# Antibody Fv Variants Against a Nuclear Transport Factor 2 Family Protein

The target is a nuclear transport factor 2 family protein from Alphaproteobacteria.

Target sequence: MTPQVKHFLDNWHQAVRERDAERLSSIIAEGCELHSPVVWKPSADKHYLLHILMGVITVVEGFDYRQEWVSGNDLILEFTGTVEGKGLVGIDKITLNDEGQMVRIEVLIRPMNTLMEFAGKMREHALRYKPEAANG

Starting Fv, numbered sequentially along each chain: VH: QVQLQESGAGLVKPSETLSLTCGVAGGSLSYQFWSWIRQPPGKGLEWIGEILNKAVQLYNPSLKSRVTISVDTSKSQFSLKLSSVTAADTAVYYCARDNDFTIFSMDFDYWGQGTLVTVSS VL: DIQMTQSPSILSASVGDRVTITCRASQSENQAVAWYQQKPGKAPTLVIYDATDLHSGVPSRFSGTESGTEFTLTISSLQPDDFATYYCQQSGTIPATFGQGTKLEIK

Co-folded model of the target and the binder:
């Protein structure tokens, strides 16, 4: 594990634990792609990505990482939790650049019934995203 | 192919509750977002709200205090109730399904034919 | 609420013309935008979703673009079936909001 990858993981876990969106922002590259478990088309808007990530750790009750795998700049972080009392298991498949900044995250979740509860909660969260006002 | 059909009373008195039902054929109500949208005669469209299953409802803030959307999966139906109506609530009411490809956006790929509801004494 | 302003309100054109309808969102950033076609007495039908993606079964002469807060619907060669009212809709933020419509008329 390189120092850049270790730095990313330390900051990622601290930011998730503390719900610190600015710390997350500091380790995410501009144009980072989000590949969600419920929408095929990826997003490349960093501000939207941060909004979604903060939603995930709020919507999933008892969000906790269980296991991680690291191979070069590629990471898989396995998480667990519940939504509406139903258990879920998911992974964050993360790609870093050589500066240790995240350039891609893909989220996969099981089982189907809990994924659909998650999708409903995340839809409400996503649809409350307030883009900045248009320049006048 | 999913087909939607609105039904309910076409005339409602002021201060009463507007009540409509959407029948859904050719698809499952489960794990899909379903919406109500209205269009006053000769005017544009206004989104009323949506529902996923029995537990997740989102409503237009301008109508939230007066609107209830519900689903009955055993009858393949979802419903709209809008309380305390006035003449301003006169419109064609549509039920609609959210697009399968954009679960985090509100774009509607199947619509019912619409039903006119008139609020009048 | 995000306001959607369409222009023009009325567009006169002939079969075979290339036309563009513009919609401007009151707020910047990555709005999901849909376009609908509506004929008199009928429900709207989805044409474009997510600003640029063609809904299934829609002819390839329809296309959408996005640049900042400005969204366009273009019909590259008008057909008789294309004369209708068109609505844009921001679809990424609650509540969904629609433009006031553009009536596309035969010249």
């Amino acid at each position: 594990m390189t120092p850049q990858v270790k730095h990313f993981l330390d900051n990622w876990h601290q930011a998730v634990r503390e719900r610190d969106a600015e710390r997350l922002s500091s380790i995410i590259a501009e144009g980072c792609e989000l590949h969600s478990p419920v929408v095929w088309k990826p997003s490349a808007d960093k501000h939207y990505l941060l909004h979604i990530l903060m939603g995930v750790i709020t919507v999933v009750e008892g969000f906790d990482y269980r296991q991680e795998w690291v191979s070069g700049n590629d990471l898989i972080l396995e998480f667990t939790g519940t939504v509406e009392g139903k258990g879920l298991v998911g992974i964050d498949k993360i790609t870093l650049n050589d500066e240790g900044q995240m350039v891609r995250i893909e989220v996969l979740i099981r089982p189907m019934n809990t994924l659909m509860e998650f999708a409903g909660k995340m839809r409400e969260h996503a649809l409350r995203y307030k883009p900045e006002a248009a320049n006048g | 192919q999913v087909q939607l059909q609105e039904s309910g009373a076409g005339l409602v008195k002021p201060s009463e509750t507007l009540s409509l039902t959407c029948g859904v054929a050719g698809g499952s109500l489960s794990y899909q977002f379903w919406s109500w949208i209205r269009q006053p005669p000769g005017k544009g469209l206004e989104w009323i709200g949506e529902i996923l299953n029995k537990a997740v409802q989102l409503y237009n803030p301008s109508l939230k205090s007066r609107v209830t959307i519900s689903v009955d999966t055993s009858k393949s139906q979802f419903s709209l109730k809008l309380s305390s109506v006035t003449a301003a609530d006169t419109a064609v009411y549509y039920c609609a399904r959210d697009n399968d490809f954009t679960i985090f956006s509100m774009d509607f790929d199947y619509w019912g034919q619409g039903t006119l509801v008139t609020v009048s004494s | 609420d995000i306001q959607m302003t369409q222009s023009p309100s009325i567009l006169s054109a002939s079969v075979g013309d290339r036309v563009t309808i513009t919609c401007r969102a009151s707020q910047s950033e990555n709005q999901a935008v849909a376009w609908y076609q509506q004929k008199p007495g009928k429900a709207p039908t989805l044409v474009i979703y997510d600003a640029t993606d063609l809904h299934s079964g829609v002819p390839s002469r329809f296309s959408g673009t996005e640049s900042g807060t400005e969204f366009t619907l273009t019909i590259s060669s008008l057909q008789p079936d294309d004369f209708a009212t068109y609505y844009c809709q921001q679809s990424g933020t609650i509540p969904a909001t629609f433009g006031q419509g553009t009536k596309l008329e035969i010249k």

All structures and outcomes here are computed predictions, untested by experiment.

## The VL edge and the VH contacts with target Arg123

The first variant combines VL S28R and N30D. Ser28 grazes target Pro131, Glu132 and Ala134, while Asn30 hydrogen-bonds to target Asp45. It scores level with the starting design, which remains the baseline. Arg28 packs against target Glu132, but Asp30 brings a like charge near Asp45, so a gain and a penalty may cancel.

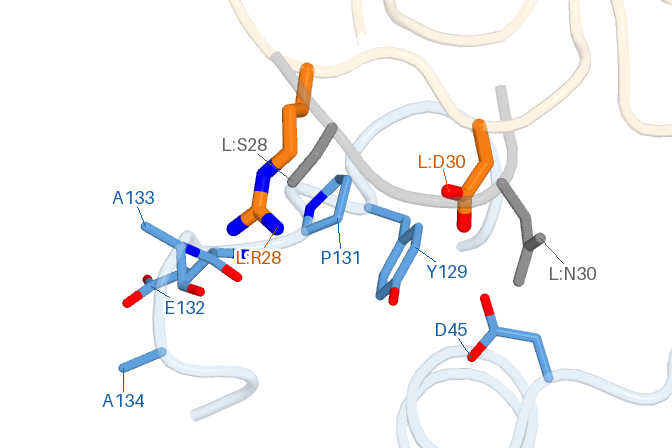
VL S28R and N30D near target Asp45 and Glu132, with old side chains gray, new ones orange and target residues blue. Throughout, dashed lines are the polar contacts of just the one model drawn; the description keeps to bonds found in a majority of the models.

VH F33E and E50W replace two residues that lie against target Arg123, Glu50 also forming a salt bridge. This variant is inferior by the score. Its binding mode cannot be modelled reliably, so blaming the removed bridge is only an inference.

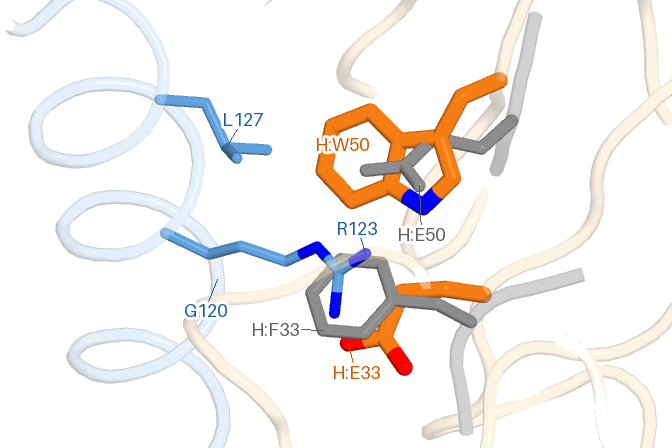
VH E50W and F33E with target Gly120, Arg123 and Leu127.

## CDR-H3 and CDR-L1 at the target's loops

VH F101L and I103V alter CDR-H3, where Phe101 brushes target Val39, and Ile103 covers target Val38 and Val39 while making a backbone hydrogen bond to Arg123. The pair scores above the baseline and replaces it. Val103 retains that bond and the Val38 contact, Leu101 finds no lasting partner, and VH Phe33 reaches target Gly120. Smaller side chains may help the loop settle, though their effects are not separated.

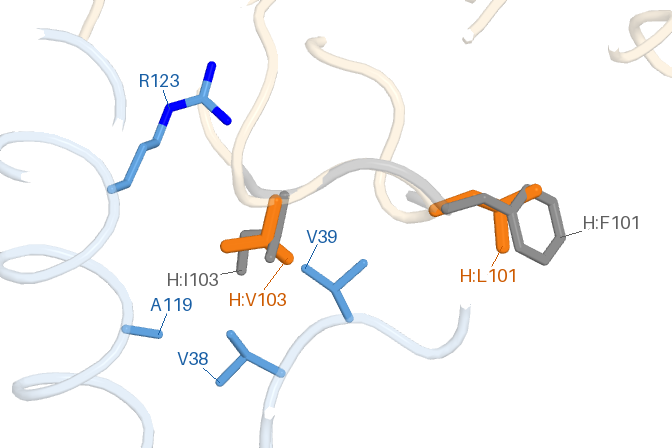
VH I103V and F101L with target Val38, Val39, Ala119 and Arg123.

VL Q27W changes a glutamine with no persistent target contact. The score is essentially unchanged, and the mutation is dropped. Trp27 rests on target Lys130, Pro131 and Ala133, and VL Ser26 gains a backbone bond with target Ala134. Contacts with this possibly mobile tail may be worth little.

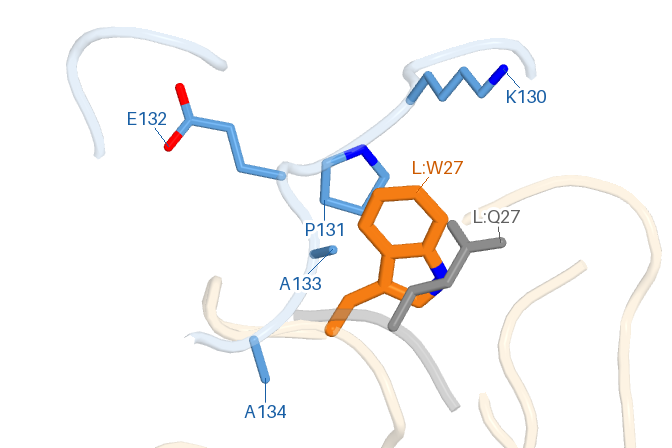
VL Q27W beside target Lys130 through Ala134.

Next come VH T102N and F104Y. Thr102 skims target Arg123, while Phe104 sits among target Val38, Val39, Ile52, Met122, Arg123 and Ala126. Superior by the score, this variant becomes the baseline. Tyr104 preserves that largely hydrophobic packing, Asn102 meets target Val39, and VH Leu101 and Val103 form backbone hydrogen bonds with target Trp40 and Val38, respectively. The pair probably seats the loop more closely.

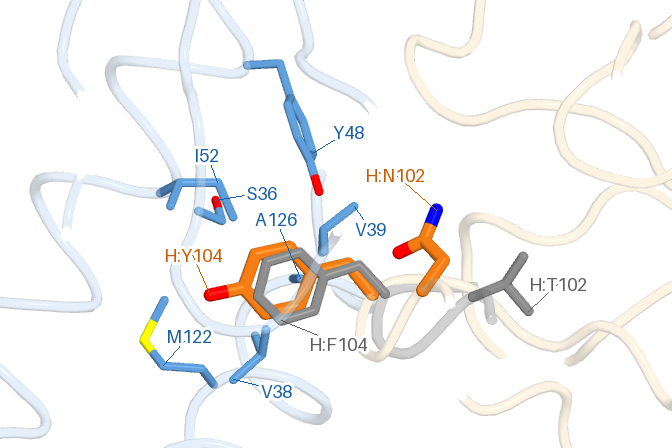
VH F104Y and T102N with target Ser36, Val38, Val39, Ile52 and Met122.

Another variant joins VH L29I, A55S and M106P. Of the original residues, only Met106 holds a steady contact, with target Leu127. The combination scores below the baseline. Ile29 stays uninvolved, Ser55 just reaches target Glu117, and Pro106 touches target Arg123 and Leu127. However, Arg123 loses its packing with VH Tyr104 and its backbone bond with VH Ser105, suggesting that proline distorts the loop.

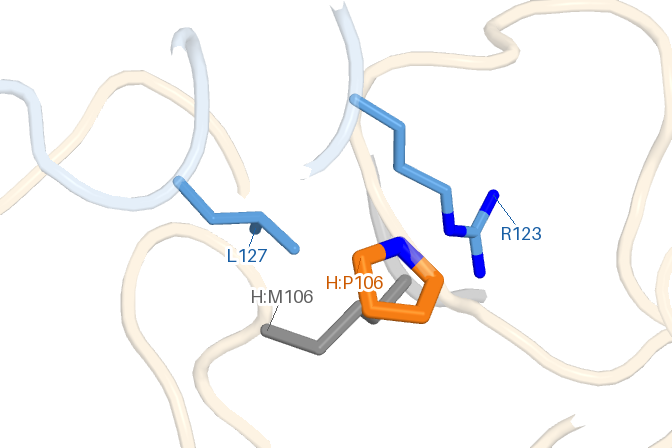
VH M106P with target Arg123 and Leu127.

## The surroundings of target Lys41, Asp45 and Arg123

VH Q32H and V56S are tried with VL T52S. Gln32 has no stable partner, Val56 grazes target Gly120, and Thr52 hydrogen-bonds to target Lys41. The variant scores above the baseline, and all three mutations are kept. The new residues add no contacts, and Ser52 loses the hydrogen bond. Elsewhere, VH Leu52 gains target Met116 and VL Ile94 gains target Arg128, so the benefit may be indirect.

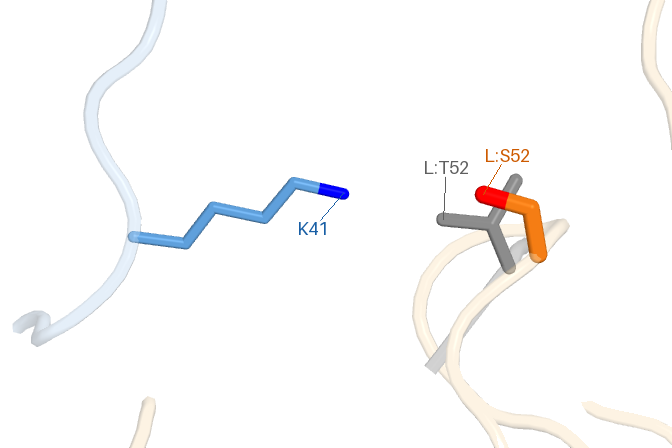
VL T52S beside target Lys41.

In VH D98N with VL G92V, the outgoing aspartate forms a salt bridge to target Arg123, and the glycine lightly touches target Ala126 and Leu127. The result is inferior by the score. Asn98 hardly reaches Arg123, VH Val103 loses its packing there, and Val92 adds nothing. The missing charge is a likely cause, although valine may contribute.

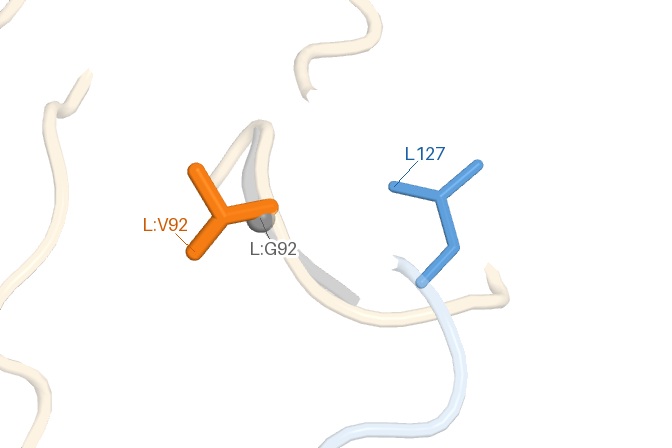
VL G92V beside target Leu127.

VH F33R and VL G92N replace the ring against target Arg123 and the same glycine. Together they score below the baseline. Arg33 puts positive charge beside Arg123, Asn92 makes only glancing contacts, and CDR-H3 loses its backbone bonds to target Val38 and Trp40. Repulsion plausibly disturbs the site.

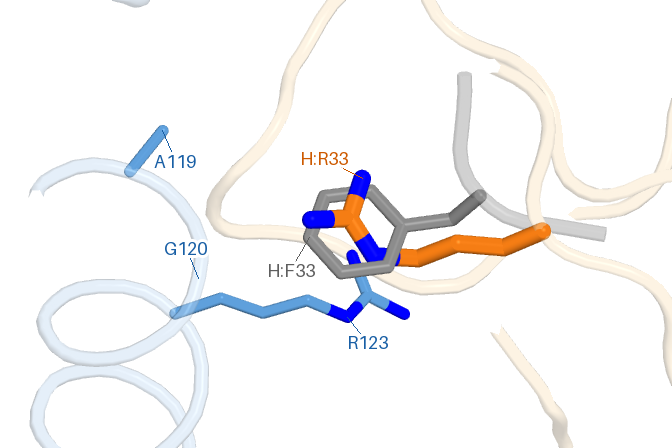
VH F33R with target Ala119, Gly120 and Arg123.

VL N30G removes the side chain that hydrogen-bonds to target Asp45. The variant roughly ties with the baseline and is not retained. Gly30 scarcely meets Asp45, which suggests that this bond matters little.

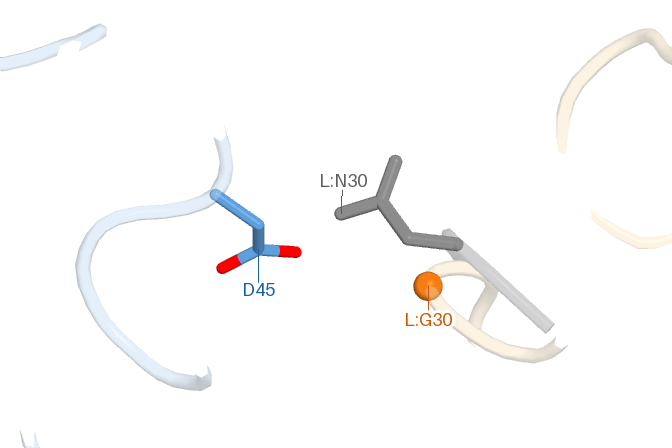
VL N30G beside target Asp45.

VH F33R returns with VL G92S, again changing the ring on target Arg123 and the glycine near target Leu127. By the score, this pairing is inferior. Ser92 remains marginal, while VH Tyr31, Leu52 and Leu101 lose interactions with target Met112, Met116 and Trp40, respectively. The like charge beside Arg123, shared by both Arg33 variants, is the simplest explanation.

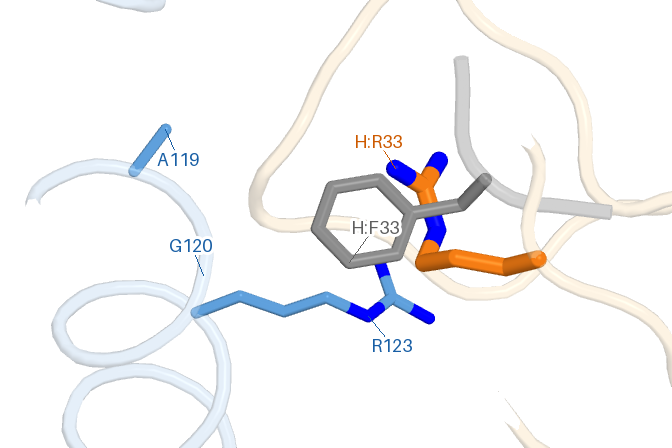
VH F33R near target Ala119, Gly120 and Arg123.

## The VH hydrophobic contacts and the CDR-H2 rim

VH F33L accompanies the reversion L101F. Phe33 lies on target Arg123, and Leu101 now packs against target Trp40 and bonds to its backbone. The variant scores below the baseline. Leu33 still contacts Arg123, and Phe101 keeps the backbone bond but not the packing. VL Asp50 also loses its salt bridge to target Lys41. Either mutation could be responsible.

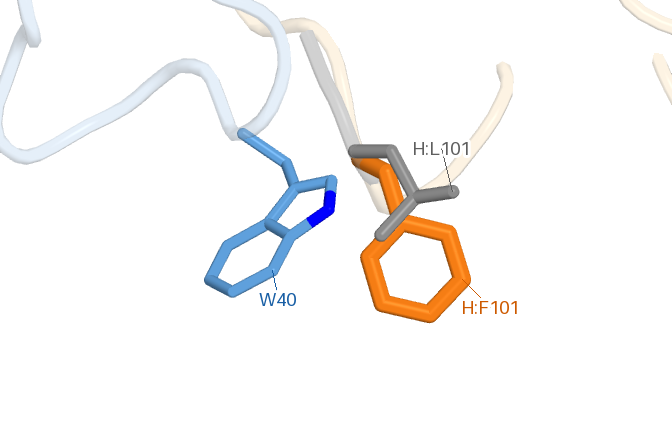
VH L101F beside target Trp40.

VH F33Y, Y104I and M106W change the contact with target Arg123, the ring in the hydrophobic patch around target Ile52, and the contact with target Leu127. This variant is far inferior by the score. No dependable complex emerges, so contacts cannot explain the drop, though lost aromatic packing and added bulk are both plausible.

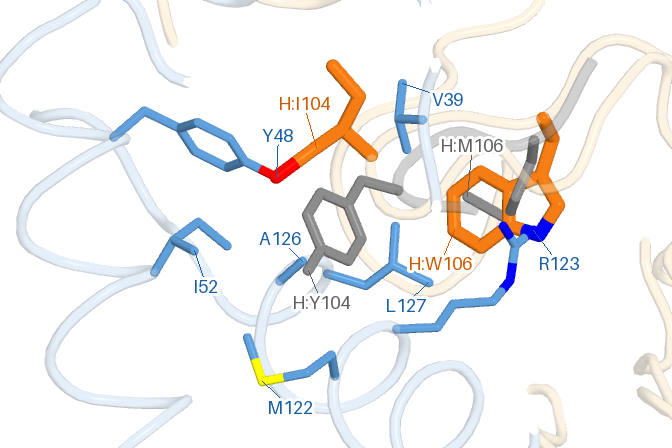
VH Y104I and M106W with target Val39, Tyr48, Ile52, Arg123 and Leu127.

VH A55S, now alone, changes an alanine with no regular target contact. It is superior by the score and is adopted. Ser55 packs against target Glu84 and hydrogen-bonds to Glu117, while VH Phe33 and Ser56 close on target Gly120. The hydroxyl probably anchors CDR-H2 to this acidic patch, which suggests that L29I or M106P caused the earlier combination's decline.

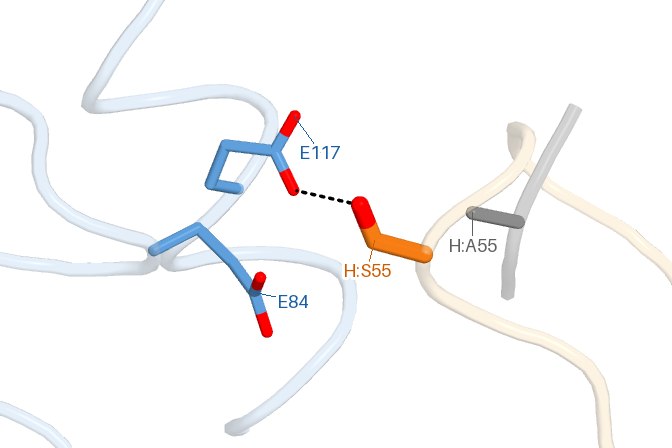
VH A55S with target Glu84 and Glu117.

## The whole interface

The best design carries VH Q32H, A55S, V56S, F101L, T102N, I103V and F104Y, plus VL T52S. It scores far above the start, with a confidently predicted interface.

Final Fv: VH: QVQLQESGAGLVKPSETLSLTCGVAGGSLSYHFWSWIRQPPGKGLEWIGEILNKSSQLYNPSLKSRVTISVDTSKSQFSLKLSSVTAADTAVYYCARDNDLNVYSMDFDYWGQGTLVTVSS VL: DIQMTQSPSILSASVGDRVTITCRASQSENQAVAWYQQKPGKAPTLVIYDASDLHSGVPSRFSGTESGTEFTLTISSLQPDDFATYYCQQSGTIPATFGQGTKLEIK

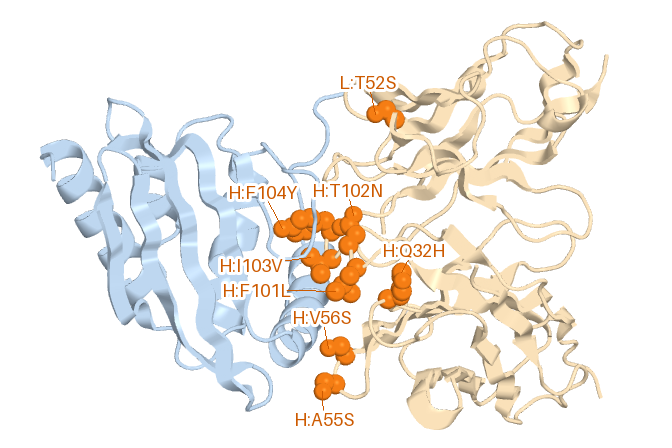
The final complex, with the target pale blue, the binder pale orange and side chains that differ from the start as orange spheres.

The predictions favor surrounding target Arg123 with acidic VH Glu50 and Asp98, aromatic VH Phe33 and backbone hydrogen bonds from CDR-H3. That loop does best with Leu101, Asn102 and Val103, followed by an aromatic residue, Tyr104, which finally packs among target Val39, Tyr48, Ile52 and Ala126 and hydrogen-bonds to Ser36. Hydrophobic VH Met106 and VL Ile94 cover target Leu127, VL Asp50 and Asp53 pair with target Lys41, and a small hydroxyl at VH position 55 suits target Glu117.

Mutations in CDR-L1 make little predicted difference. On the evidence of combined mutations, the predictions disfavor adding positive charge or removing salt bridges near target Arg123, replacing VH Phe33, losing the ring at VH position 104, and placing proline or tryptophan at VH position 106.